Target, a thioredoxin domain-containing protein from Gammaproteobacteria: MIRILLTLFTILSLTGCSDNPPPKLAPELEGTLVSSAAPVAMENLQGQQIYLYFFPMGCEECWVTIEKMDKLRDQLNLIGIVMYEEIDNYWYDVYELSRRHFINLLPLYADHDENIAYDYNVEQFPAWITVNKSGDISKSASTPPSEVLEHMEKL

Starting binder: MKFTREEAGDMKQIGLANIRRAIGSPKFDPANVSEEDAEEIVELADQMAAIAAGSDDDIEAELRRFNKLFDRLSKLVFRVKREQRERRAQ

Here is the predicted structure of the unmutated complex.
Amino acid sequence: MIRILLTLFTILSLTGCSDNPPPKLAPELEGTLVSSAAPVAMENLQGQQIYLYFFPMGCEECWVTIEKMDKLRDQLNLIGIVMYEEIDNYWYDVYELSRRHFINLLPLYADHDENIAYDYNVEQFPAWITVNKSGDISKSASTPPSEVLEHMEKL
Amino acid sequence: MKFTREEAGDMKQIGLANIRRAIGSPKFDPANVSEEDAEEIVELADQMAAIAAGSDDDIEAELRRFNKLFDRLSKLVFRVKREQRERRAQ
Repeated sequence: MIRILLTLFTILSLTGCSDNPPPKLAPELEGTLVSSAAPVAMENLQGQQIYLYFFPMGCEECWVTIEKMDKLRDQLNLIGIVMYEEIDNYWYDVYELSRRHFINLLPLYADHDENIAYDYNVEQFPAWITVNKSGDISKSASTPPSEVLEHMEKL
Repeated sequence: MKFTREEAGDMKQIGLANIRRAIGSPKFDPANVSEEDAEEIVELADQMAAIAAGSDDDIEAELRRFNKLFDRLSKLVFRVKREQRERRAQ
């Protein structure tokens, strides 16, 4: 009886570990691509660690962070989300800013109607959002997540 | 700001690509767009495509016309997508 119970417990433990649900799909980026980088399909990043940085277009220090993210784009799944500060801002003003900052690799999306911010539950800016390998979304404060900060310190 | 002809051409292609992506999104349901909104989307898209296919000596004026159309069309498409999303969430 005891060996049967231990065998049954071992089988249930292994079976339980193998029945994990598939990774959740992160919300698509329903905004305007305003850098020269290739567009992102979040479906292609499913199951991966993803870092999004939401920032106001007029924040000069935030653009320094974006420049660092561009340099790290081939190492981390980094995405920039630019928030408009005025109702009459245009996507081409943000595109021009991205070129002035030499943003070549980083996908950068302008969130005109705050649709991306709504889908990712972001209410204050700047903000870091992490999508983990399970597809769960968490918010960091205005400081970079530890993995991002670690890579930035090596620049 | 002055743009080279090549830069202006790139901006027009980026604008068209963004509109195509927004309309081609699974979150955009063409079957559930009002007749009025569908007509406006098609009209604005046709005007943008015509500008992108041509070439104007006054690059800055051409870009201003293109970008006003882009702004109006993108706002319309994203408004429609938001309304459709809200109906699905009910």

Every structure and every effect on binding described here is a computed prediction, not a measurement.

## Mutant 1: Lys81Tyr

Q: What does Lys81Tyr, in the binder's third helix, do to the starting design?

A: Predicted affinity decreases. Lys81 forms a salt bridge with Glu30 in a target loop, whereas the mutant cannot be placed on the target with confidence. Tyrosine is bulky and neutral, so the loss of charge pairing is a likely cause. The starting design remains the parent.

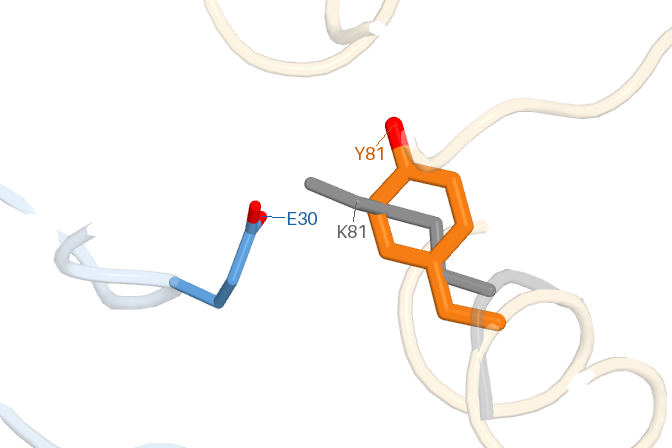
Lys81Tyr laid onto the parent's pose near target Glu30, with the old side chain gray, the new one orange and target residues blue. Only one of the repeated predictions is pictured each time, with dashes for its possible hydrogen bonds; the text goes by what most predictions agree on, which may be fewer bonds.

## Mutant 2: Asn18Gly

Q: How does Asn18Gly, in the binder's first helix, compare with the parent?

A: It ranks lower. Asn18 rests against target Thr32 and Leu33 and hydrogen-bonds to the Leu33 backbone. Glycine has no side chain for either job and tends to loosen helices, which may explain why no reliable binding mode emerges.

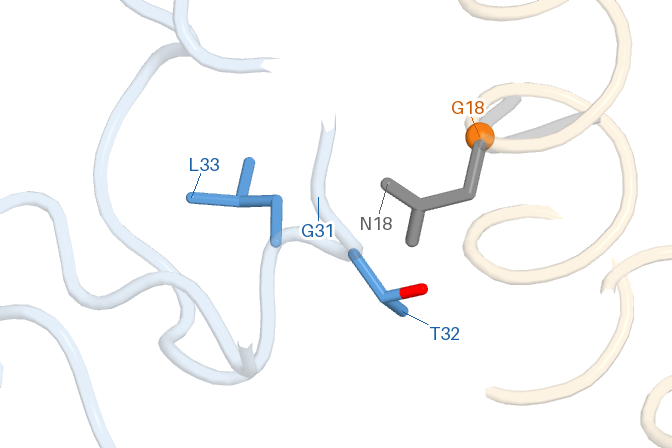
Asn18Gly overlaid on the parent's pose, with target Gly31, Thr32 and Leu33.

## Mutant 3: Arg21Lys

Q: What follows from Arg21Lys, also in the first helix?

A: The mutant comes out behind in the prediction. Arg21 lies against target Pro39, and with lysine the complex becomes uncertain. Since both residues are positive, the difference may lie in arginine's longer reach and flat guanidinium group, which can cover a proline ring.

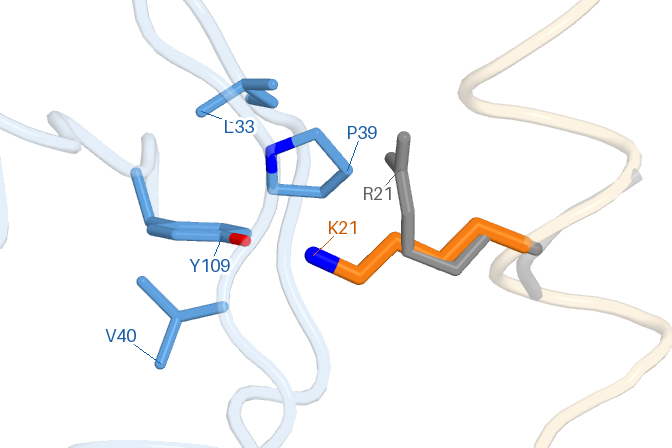
Arg21Lys on the parent's pose, beside target Leu33, Pro39, Val40 and Tyr109.

## Mutant 4: Phe78Ile

Q: How does the binder fare with Phe78Ile in its third helix?

A: Its predicted affinity decreases. The Phe78 ring lies over target Glu30 and Gly31, where glycine leaves the backbone exposed to a flat partner. Shorter, branched isoleucine probably covers this surface poorly, and the mutant's placement is unresolved.

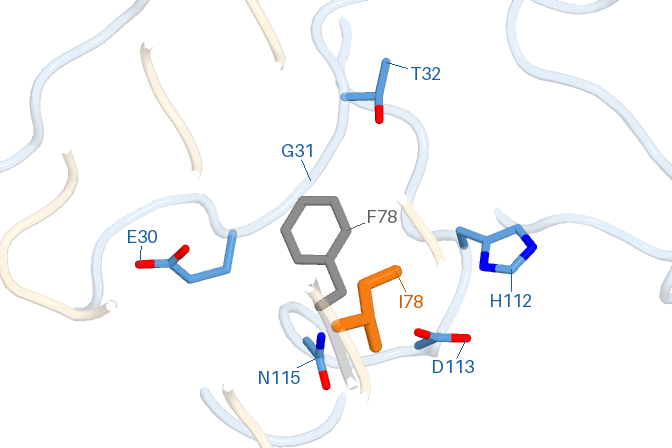
Phe78Ile superimposed on the parent's pose, with target Glu30, Gly31, Thr32, His112, Asp113 and Asn115.

## Mutant 5: Asn18Phe

Q: What happens when the binder takes an aromatic ring through Asn18Phe?

A: This mutant ranks lower, with no dependable pose. Phenylalanine offers more surface than asparagine but cannot make its hydrogen bond to the backbone of target Leu33. The ring may also crowd the loop around target Thr32.

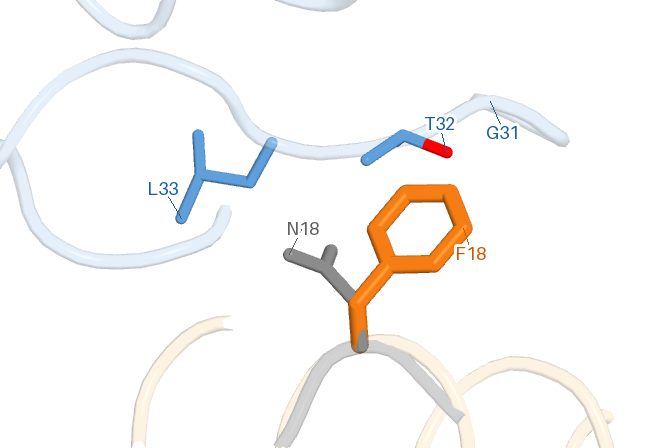
Asn18Phe set on the parent's pose next to target Gly31, Thr32 and Leu33.

## Mutant 6: Phe78Met

Q: Where does Phe78Met leave the binder?

A: It comes out behind the parent in the prediction, and its position on the target is unclear. Methionine is hydrophobic and flexible, but like isoleucine it lacks a flat face. Together the two mutants suggest that target Glu30 and Gly31 favor a ring over hydrophobicity alone.

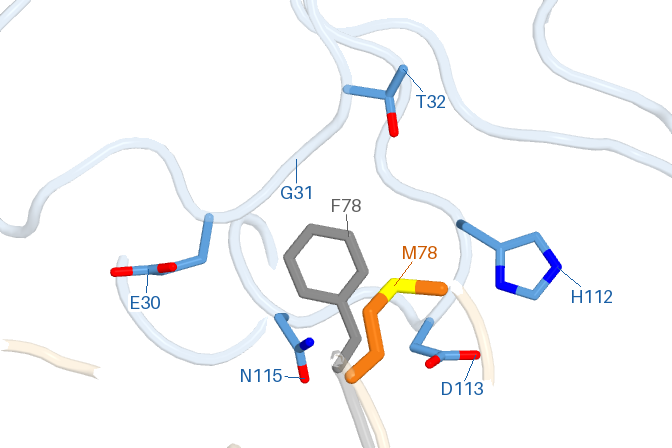
Phe78Met on the parent's pose, among target Glu30, Gly31, Thr32, His112, Asp113 and Asn115.

## Mutant 7: Lys81Glu

Q: What is the effect of reversing a binder charge with Lys81Glu?

A: Predicted affinity decreases, and no convincing complex is found. In the parent's arrangement, the salt bridge to target Glu30 would give way to acid facing acid. Neutral tyrosine also ranks lower here, so the missing positive charge is the simplest shared explanation.

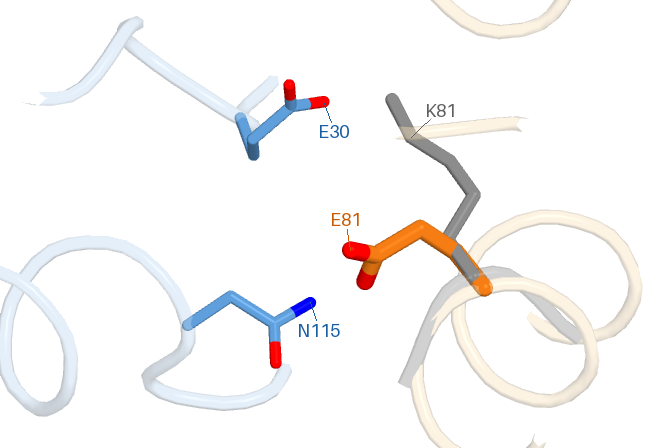
Lys81Glu overlaid on the parent's pose, with target Glu30 and Asn115.

## Mutant 8: Arg82Asn

Q: How does Arg82Asn, in the binder's third helix, rank?

A: It ranks lower, and its pose is uncertain. Arg82 only grazes target Asp113 and Asn115, so direct contacts do not explain the result. Longer-range attraction to this acidic region may contribute.

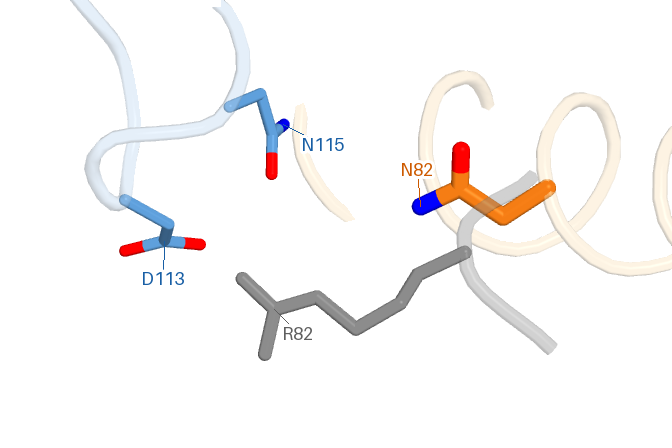
Arg82Asn with target Asp113 and Asn115.

## Mutant 9: Phe70Pro

Q: What does the third-helix substitution Phe70Pro do?

A: The binder comes out behind in the prediction. Phe70 sits against target Thr32 and Trp91, linking a loop to a helix. Proline removes the ring and interrupts helical hydrogen bonding, and either change could account for the lack of a trustworthy pose.

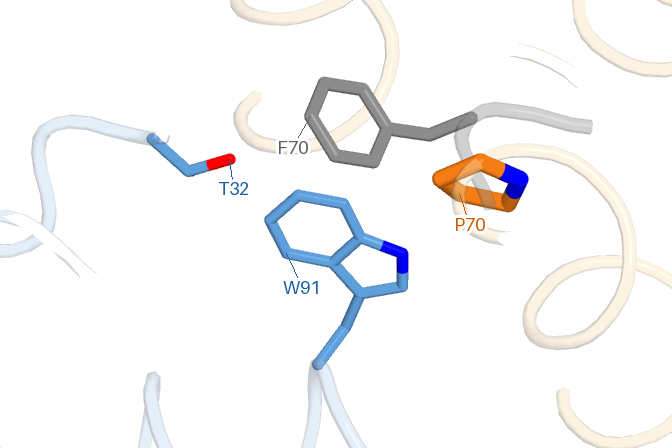
Phe70Pro with target Thr32 and Trp91.

## Mutant 10: Asn18Val

Q: Valine is close to asparagine in size, so how does Asn18Val compare?

A: Predicted affinity decreases, and the binder has no well-defined placement. Glycine, phenylalanine and valine differ widely in bulk, yet none has a side chain that can hydrogen-bond to the backbone of target Leu33. That points to the Asn18 amide as the feature that matters.

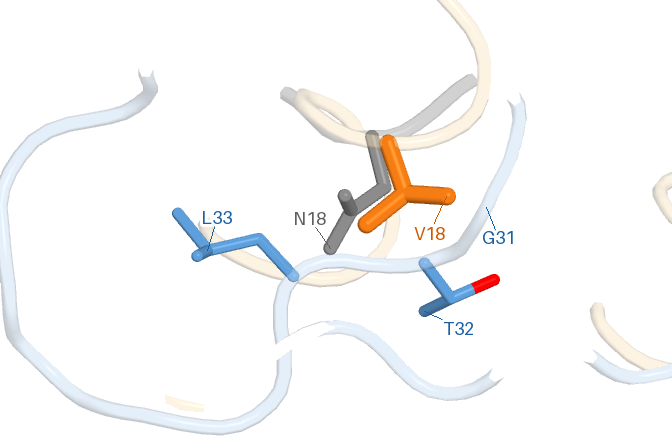
Asn18Val laid onto the parent's pose, beside target Gly31, Thr32 and Leu33.

## Mutant 11: Gly15Tyr

Q: What comes of Gly15Tyr in the binder's first helix?

A: The mutant ranks lower. Gly15 only brushes target Trp91, and with tyrosine the binding mode is in doubt. There is little contact to lose, so a plausible reading is that the large ring finds no room.

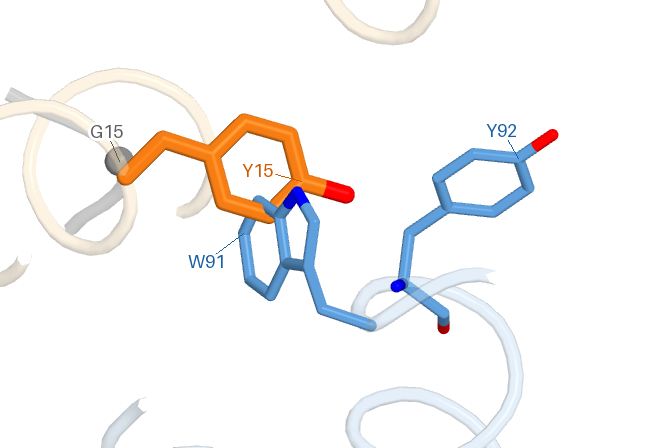
Gly15Tyr superimposed on the parent's pose, with target Trp91 and Tyr92.

## Mutant 12: Ile14Asp

Q: How does the binder respond to Ile14Asp in its first helix?

A: Predicted affinity increases greatly. Ile14 packs against Trp91 and Tyr95 of a target helix. Asp14 gives up the tryptophan but stays against Tyr95 and adds a hydrogen bond to it. A carboxylate is a good partner for a tyrosine hydroxyl, which may help fix the binder's position.

Contacts shift elsewhere too. Binder Phe3 now meets target Glu96, binder Asp71 hydrogen-bonds to the target's Trp91 backbone, and binder Lys75 forms a salt bridge with target Glu86. Binder Asn67 loses its hydrogen bond to Trp91. The gain may therefore reflect a resettling of the whole interface. This mutant becomes the parent.

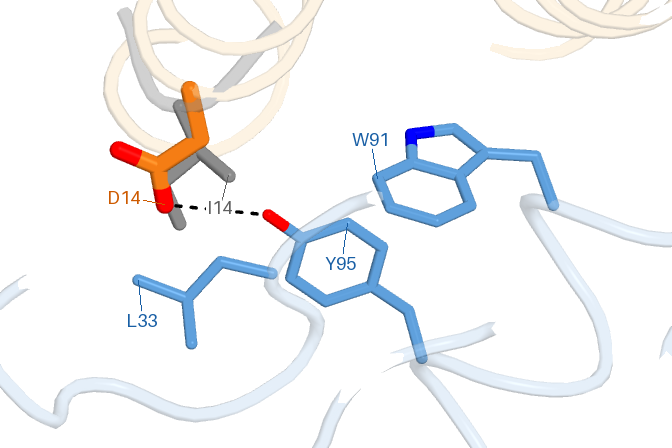
Ile14Asp with target Leu33, Trp91 and Tyr95.

## Mutant 13: Arg85Leu

Q: With Asp14 in place, what does Arg85Leu in the binder's third helix do?

A: It ranks far lower than the parent. Arg85 hydrogen-bonds to target Asn115 and leans on target Tyr118, while the mutant cannot be positioned reliably. Leucine is shorter and has neither charge nor side-chain donors, which probably suits this polar patch poorly. Arg85 stays.

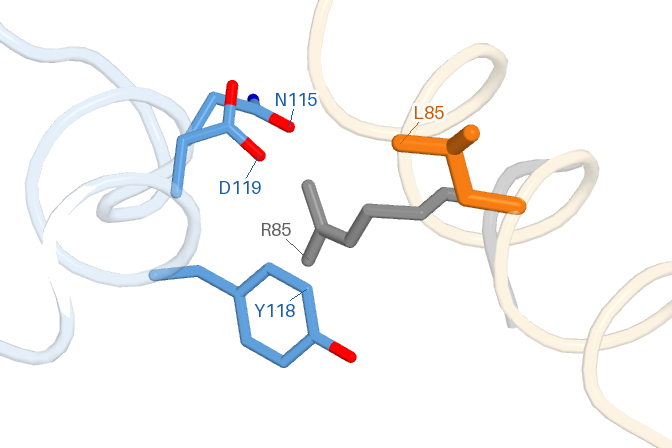
Arg85Leu on the parent's pose, with target Asn115, Tyr118 and Asp119.

## Mutant 14: Phe3Val

Q: How does Phe3Val, in the binder's N-terminal loop, compare?

A: It comes out far behind in the prediction. Phe3 packs against target Tyr92 and Glu96, which the smaller valine hardly reaches. Farther away, binder Asp71 loses its packing on target Tyr90 and its hydrogen bonds to the backbone of Tyr90 and Trp91. The ring thus seems to steady the binder along this target helix, and Phe3 is kept.

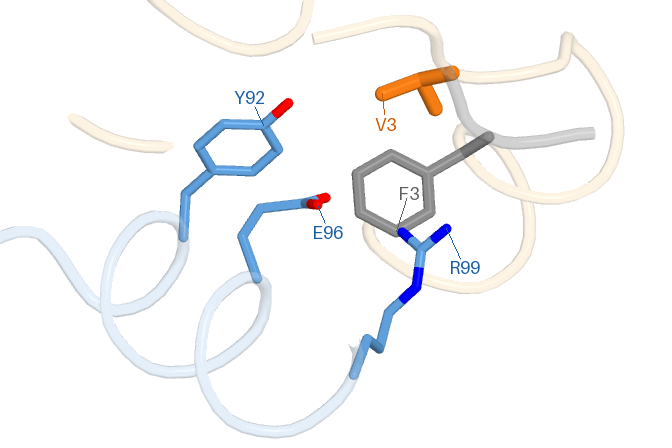
Phe3Val with target Tyr92, Glu96 and Arg99.

## Mutant 15: Asn67Ser

Q: What is the result of Asn67Ser in the binder's third helix?

A: Predicted affinity increases. In the parent, Asn67 simply rests on target Tyr92. Ser67 keeps that contact, adds one with target Asn89, and hydrogen-bonds to the backbone of Trp91 and Tyr92. Backbone NH groups at the start of a helix lack partners within it, and a small hydroxyl is well suited to reach them.

The helices appear to draw closer, since binder Arg64 now packs on target Asn89 and Tyr92, and binder Phe66 on target Trp91. In exchange, binder Ser25 loses its hydrogen bond to target Glu30, and binder Arg85 no longer leans on target Tyr118. The substitution is carried forward.

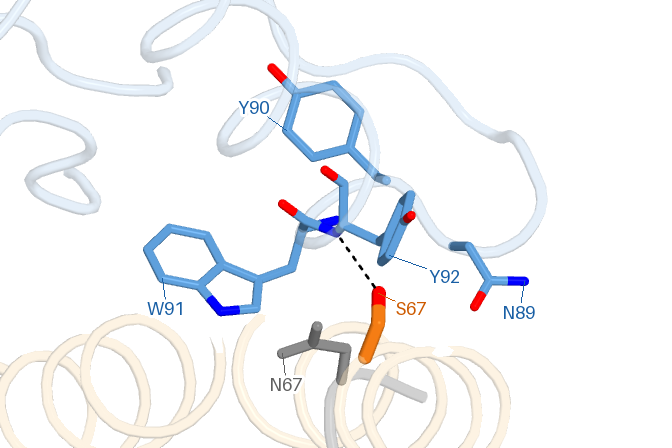
Asn67Ser with target Asn89, Tyr90, Trp91 and Tyr92.

## The resulting design

The best design combines Ile14Asp and Asn67Ser. It ranks far higher than the start, and its interface is predicted with confidence.

Final binder: MKFTREEAGDMKQDGLANIRRAIGSPKFDPANVSEEDAEEIVELADQMAAIAAGSDDDIEAELRRFSKLFDRLSKLVFRVKREQRERRAQ

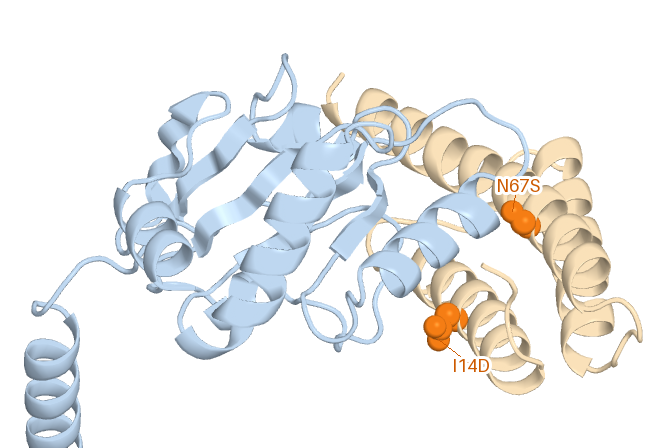
The whole final complex, with the target pale blue, the binder pale orange and the side chains that differ from the start as orange spheres.

## What this target wants

The predictions favor a binder that combines packing with hydrogen bonds along the target's aromatic helix. Binder Phe3 and Phe70 supply rings against target Tyr92 and Trp91, respectively. Small polar side chains, binder Ser67 and Asp71, engage the backbone where that helix begins. Binder position 14 favors aspartate over isoleucine, and in the final complex it pairs with both target Tyr95 and Arg99.

Along the target's loops, the predictions favor an amide at binder position 18 for the Leu33 backbone, arginine at 21 against Pro39, and a flat ring at 78 over Glu30 and Gly31. The target's acids call for positive partners: in the final complex, binder Lys75, Lys81, Arg82 and Arg85 pair with target Glu86, Glu30, Asp113 and Asp119, respectively.

The predictions argue against removing the binder's positive charge at 81, 82 or 85, replacing its rings at 3 or 78 with nonaromatic side chains, or giving up the hydrogen bond at 18. They also disfavor lysine at 21, a bulky ring at 15 and proline at 70.